# Side-chain edits to a minibinder against Staphylococcus aureus ArcR

The starting design is a 72-residue minibinder with three helices, and it has no reliably predicted position on its target, the HTH-type transcriptional regulator ArcR of Staphylococcus aureus. All structures and effects on binding are computed, not measured.

Target sequence: MTENFILGRNNKLEHELKALADYINIPYSILQPYQSECFVRHYTKGQVIYFSPQESSNIYFLIEGNIIREHYNQNGDVYRYFNKEQVLFPISNLFHPKEVNELCTALTDCTVLGLPRELMAFLCKANDDIFLTLFALINDNEQQHMNYNMALTSKFAKDRIIKLFCHLCQTVGYDQDEFYEIKQFLTIQLMSDMAGISRETAGHIIHELKDEKLVVKDHKNWLVSKHLFNDVCV

Starting design: MSIEEELIERLAERFLPLLEQYASIDLGVDPDPESIKDLVERLIEMAKDPFQRRVYERMLELVEEEERRERR

The predicted pose of the binder on its target:
Amino acid sequence: MTENFILGRNNKLEHELKALADYINIPYSILQPYQSECFVRHYTKGQVIYFSPQESSNIYFLIEGNIIREHYNQNGDVYRYFNKEQVLFPISNLFHPKEVNELCTALTDCTVLGLPRELMAFLCKANDDIFLTLFALINDNEQQHMNYNMALTSKFAKDRIIKLFCHLCQTVGYDQDEFYEIKQFLTIQLMSDMAGISRETAGHIIHELKDEKLVVKDHKNWLVSKHLFNDVCV
Amino acid sequence: MSIEEELIERLAERFLPLLEQYASIDLGVDPDPESIKDLVERLIEMAKDPFQRRVYERMLELVEEEERRERR
């Protein structure tokens, strides 16, 4: 059988695997032999991608879309954070599997590449550049968690909302030069829940920010001026 | 200390022990200071932005500070 036949079959998932290869800083040719162990799934807004810990045998790469990841404790308290394309998730169990109480849901239509966690771990052991890339991703996640936690230490509700917008712009915002665009999943209720304030208070603050032209809803998406963050974002 | 400088310090103090732990488990690398410095120097080269670079640079300083304490 010729290489042309093999190359034709090996081009399934080529787009998705090239995106992952770029993300972990390796040649696509390293991933190509493992194509048959990988899969692509499409999710519509609101669909559950996984509910760990029972479903944690795979790791996923977000090709397109926005996701929310929610950590629950036994009391039902929820810690939320968000990702946009392109990110590998969940990565906390990659090196040392542990039980994680995390629900991952599509906030928009999403395309996701999945692969066995053990395959990624094998690749890390075979190439320390992959290991260091994934370690840096863990560090990025920790930084985003600390930024959000620091926002919650603010005494004044308006400061919390401003810092929360900064956090959201950094995690799920699309940079449009003068502003960030956040998709329509963001609501005043979600902002109030994350900031730990009443919906009424969050609404008043957001109304003030709209009057100052620092925040605008355009075609149901949020446009957030970079001027909102002049002395607040870390 | 600025909020940014405080965050850099806290992240470096958190990330260094994790790097040491993961290196010893997953790479088979001896976690001695020289091995860890080599890994951190590579992280500095990989840094995506100036803030991330400063965190990794602070990690390197922490390793070097511990080396100096152990030599005394």

Each candidate is built on the best design so far, called the baseline, and compared with it. Edits always refer to binder residues.

## E45P

E45P is predicted to be neutral. Proline removes a charge from helix 2 and tends to disrupt helical hydrogen bonding, but neither version docks convincingly, so this says little about what an interface would tolerate. The starting design remains the baseline.

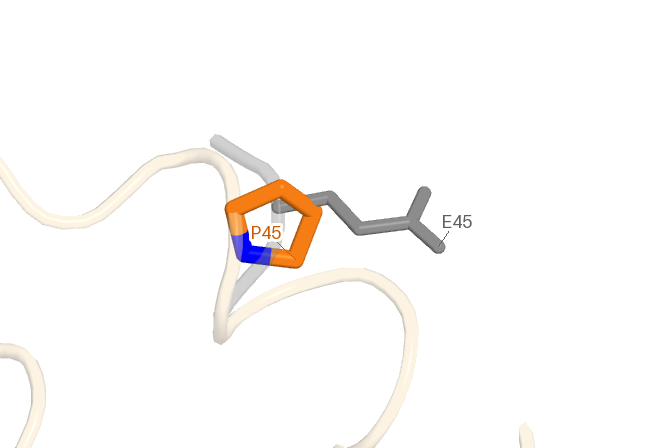
Close-up of E45P, with the old side chain gray and the new one orange; target residues, otherwise blue, are too distant to be drawn. Only one of the repeated predictions is pictured each time, with dashes for its possible hydrogen bonds; the text goes by what most predictions agree on, which may be fewer bonds.

## L19F+L39W+R42I

The combination L19F+L39W+R42I is predicted to be deleterious and is dropped. It replaces leucines in helices 1 and 2 with larger aromatics and removes a positive charge from helix 2. Placement on ArcR stays uncertain despite the added hydrophobic bulk, so no contact explains the loss.

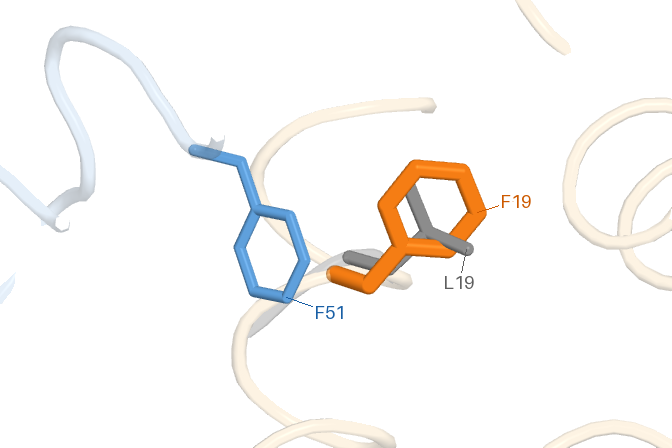
L19F near target F51, with the old binder superimposed on the new pose.

## M46L+K48P+V63A

For M46L+K48P+V63A, the predicted effect is deleterious. The edits put a branched side chain in helix 2, a rigid proline in the following loop and a smaller residue in helix 3. Without a dependable pose the cause is unclear, and the baseline stands.

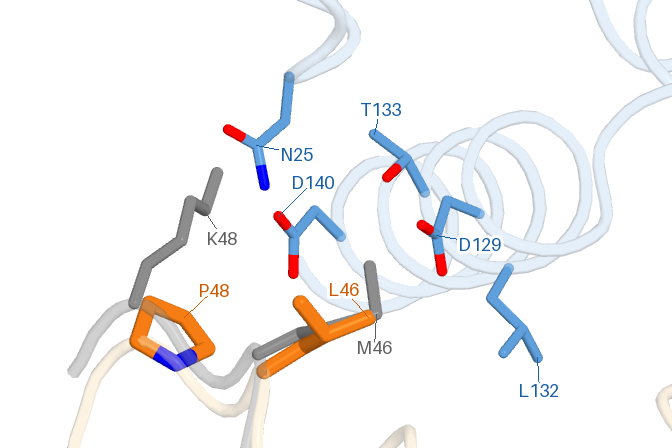
M46L and K48P with target N25, D129, L132, T133 and D140.

## F15N+Y22T+F51Q

F15N+Y22T+F51Q is also predicted to be deleterious and is discarded. Three aromatics in helices 1 and 3 become smaller polar residues. This may remove surface suited to burial against ArcR, although neither design is placed well enough to show it.

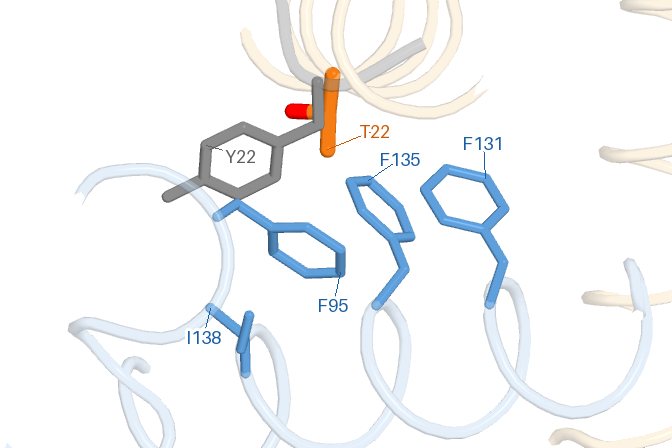
Y22T with target F95, F131, F135 and I138.

## I3Y+M46T+Y56W

Together, I3Y+M46T+Y56W are predicted to be deleterious. Helices 1 and 3 gain bulk, while helix 2 gains threonine, a poorer helix former than methionine. The binding mode is still unresolved, no single edit can be blamed, and none is kept.

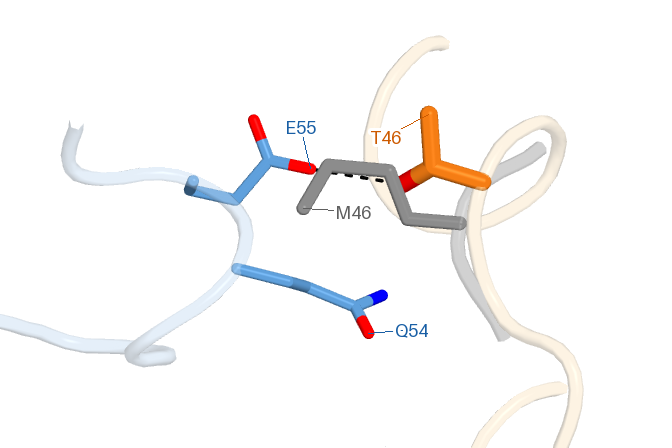
M46T near target Q54 and E55, with the old binder superimposed on the new pose.

## I3E

The single edit I3E is predicted to be beneficial and becomes the baseline. With isoleucine near the start of helix 1, the binder has no settled position. With glutamate it adopts a defined pose, in which E3 forms a salt bridge with target K163. Pairing opposite charges may help orient the helix, and removing a hydrophobic side chain may also discourage competing placements.

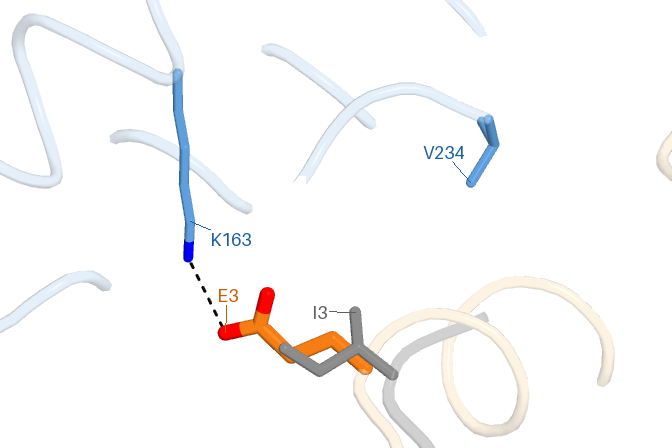
I3E with target K163 and V234.

## E3A+D26I+D32I

E3A+D26I+D32I is predicted to be strongly deleterious and is rejected. In the baseline, binder E3 pairs with target K163, binder D26 rests against target F95 and F131, and D32, in a binder loop, makes no lasting contact. Replacing all three acids with nonpolar residues loses the defined pose. Removal of E3 is a plausible cause, since its introduction alone establishes that pose, but the other edits may contribute.

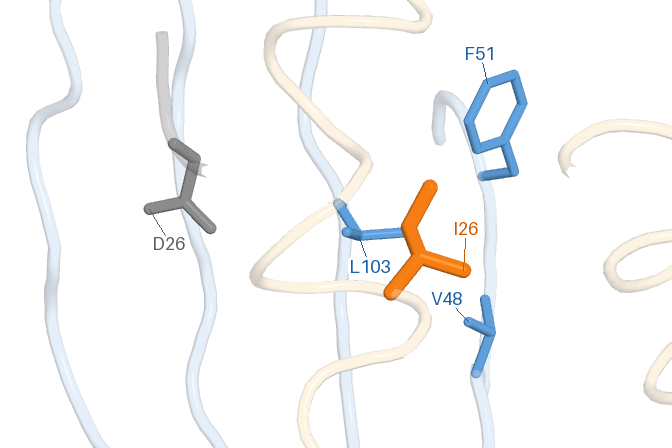
D26I near target V48, F51 and L103, with the old binder superimposed on the new pose.

## L18N

A neutral effect is predicted for L18N. The helix 1 leucine only grazes target F135, and asparagine is similarly marginal against target F135 and E142. This peripheral location may explain why a polar residue is tolerated, even though binder L27 loses its packing against target D128 and F131. The baseline is unchanged.

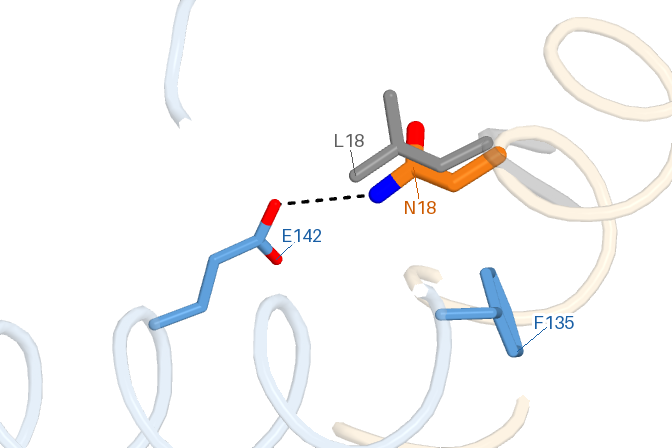
L18N with target F135 and E142.

## L19F+L27K+Q52Y

The candidate L19F+L27K+Q52Y is predicted to be deleterious and is set aside. Beforehand, binder L19 lies against target F131 and F135, binder L27 meets target D128 and F131, and binder Q52 hydrogen-bonds to target D140. Afterward, no reliable pose remains. Crowding at position 19, a charge beside an aromatic surface at 27 or loss of the amide at 52 could each be responsible.

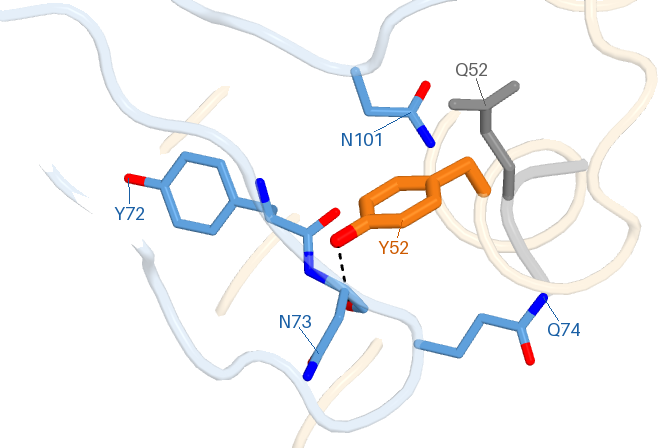
Q52Y near target Y72, N73, Q74 and N101, with the old binder superimposed on the new pose.

## R10Y+A23S+D26V

R10Y+A23S+D26V is predicted to be strongly beneficial, and all three helix 1 edits are carried forward. Binder Y10 lies against target M146, as the arginine does before it. Binder S23 sits against target F131, which alanine hardly reaches. Binder V26 retains the aspartate's contacts with target F95 and F131 and adds C124.

Valine probably suits this nonpolar patch better than a carboxylate, which is costly to remove from water, but the gain cannot be assigned to one edit. It comes despite a lost contact between binder F51 and target V234.

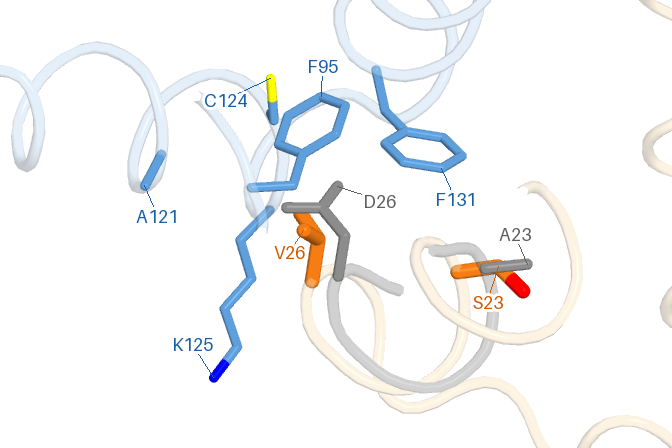
D26V and A23S with target F95, A121, C124, K125 and F131.

## L7M+R14Q+F15Y

The prediction for L7M+R14Q+F15Y is neutral, so the baseline stays. Binder M7 preserves the contact with target M146, while Q14 gives up arginine's salt bridge to target E142. Binder Y15 stays against target N139 and hydrogen-bonds to its backbone, but loses phenylalanine's contact with target E142. Binder L11 and F51 also part from target Q143, and binder Q52 from target D140. The new hydrogen bond may offset these losses, or they may matter little.

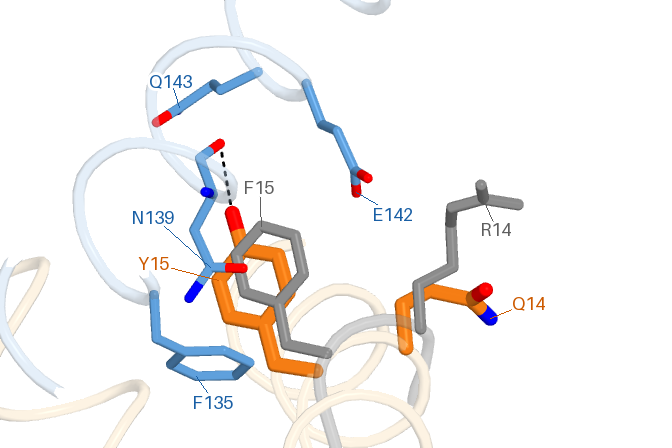
F15Y and R14Q with target F135, N139, E142 and Q143.

## E6R+R14K+S35N

E6R+R14K+S35N is predicted to be beneficial and supplies the new baseline. Binder K14 keeps arginine's salt bridge with target E142 and additionally packs against that residue. Positions 6 in helix 1 and 35 in helix 2 have no persistent target contact before or after. The lysine offers the most visible explanation, although indirect effects of the other edits on charge or helix stability remain possible.

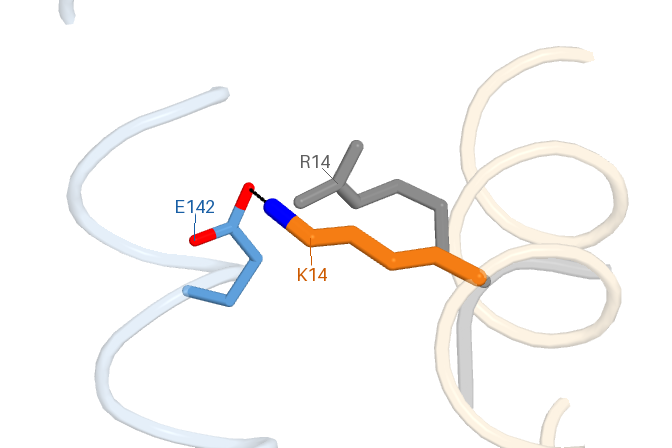
R14K with target E142.

## K14L+S23A+M46L

A strongly deleterious effect is predicted for K14L+S23A+M46L, which is not retained. Leucine at binder position 14 loses both the salt bridge and the packing with target E142. Binder A23 still meets target F131, and binder L46 keeps target L132 but loses T133. Elsewhere, binder V26 gains target K125, while binder L11 loses target Q143.

The missing salt bridge is probably not the whole explanation, because the neutral candidate containing R14Q lacks it too. A nonpolar residue may be less acceptable there than a polar one, or the accompanying edits may make the difference.

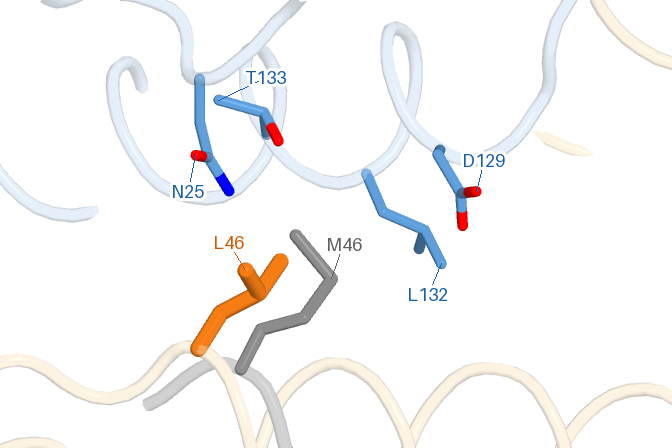
M46L with target N25, D129, L132 and T133.

## E13R+I25E+M46L

E13R+I25E+M46L is predicted to be neutral and leaves the baseline in place. Binder position 13 makes no steady contact with either charge. Binder I25 only brushes target F95 and H96, whereas E25 hydrogen-bonds to that histidine. Binder L46 again keeps target L132 without T133, binder L11 again loses target Q143, and binder K48 gains target D140. M46L therefore seems unlikely to explain the preceding large loss alone, although the new contacts could mask a cost.

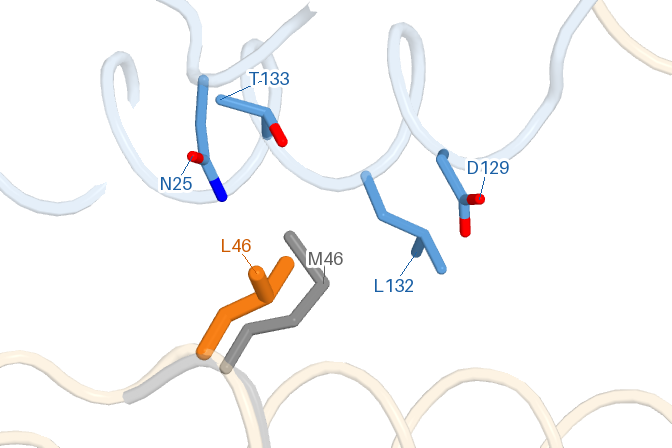
M46L and nearby target residues N25, D129, L132 and T133.

## I3E+E6R+R10Y+R14K+A23S+D26V+S35N

The best design carries these seven edits, which together are predicted to be strongly beneficial relative to the start. Its interface is modelled with confidence.

Final design: MSEEERLIEYLAEKFLPLLEQYSSIVLGVDPDPENIKDLVERLIEMAKDPFQRRVYERMLELVEEEERRERR

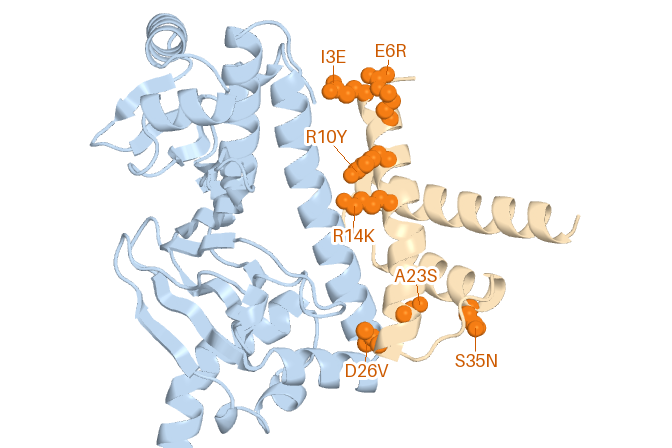
The whole final complex, with the target pale blue, the binder pale orange and side chains that differ from the start as orange spheres.

The predictions favor a binder that covers ArcR's nonpolar patch around F95, F131, L132 and F135 with mostly hydrophobic side chains. Helix 1 supplies aromatic F15 and Y22, aliphatic L19, V26 and L27, and the small S23. From helix 2, L39, L43 and M46 gather around target L132. Farther along the site, binder L7 and Y10 cover target M146, and binder L11 and F51 meet target Q143.

Around this core, the predictions favor polar partners for the target's acids. Binder K14 forms a salt bridge with target E142, to which binder Y10 also hydrogen-bonds. Binder R42 pairs with target D128 and D129, and binder Q52 hydrogen-bonds to target D140. Glutamate is favored over isoleucine at binder position 3, although in the final model it lies against target M150, so the earlier bridge to target K163 may not be essential.

The predictions argue against combinations that strip the binder's interface aromatics, put bulkier or charged residues in place of its contacting leucines, or make positions 3 and 14 nonpolar. Apart from the benefit of I3E, these preferences are inferred from grouped edits and modelled contacts.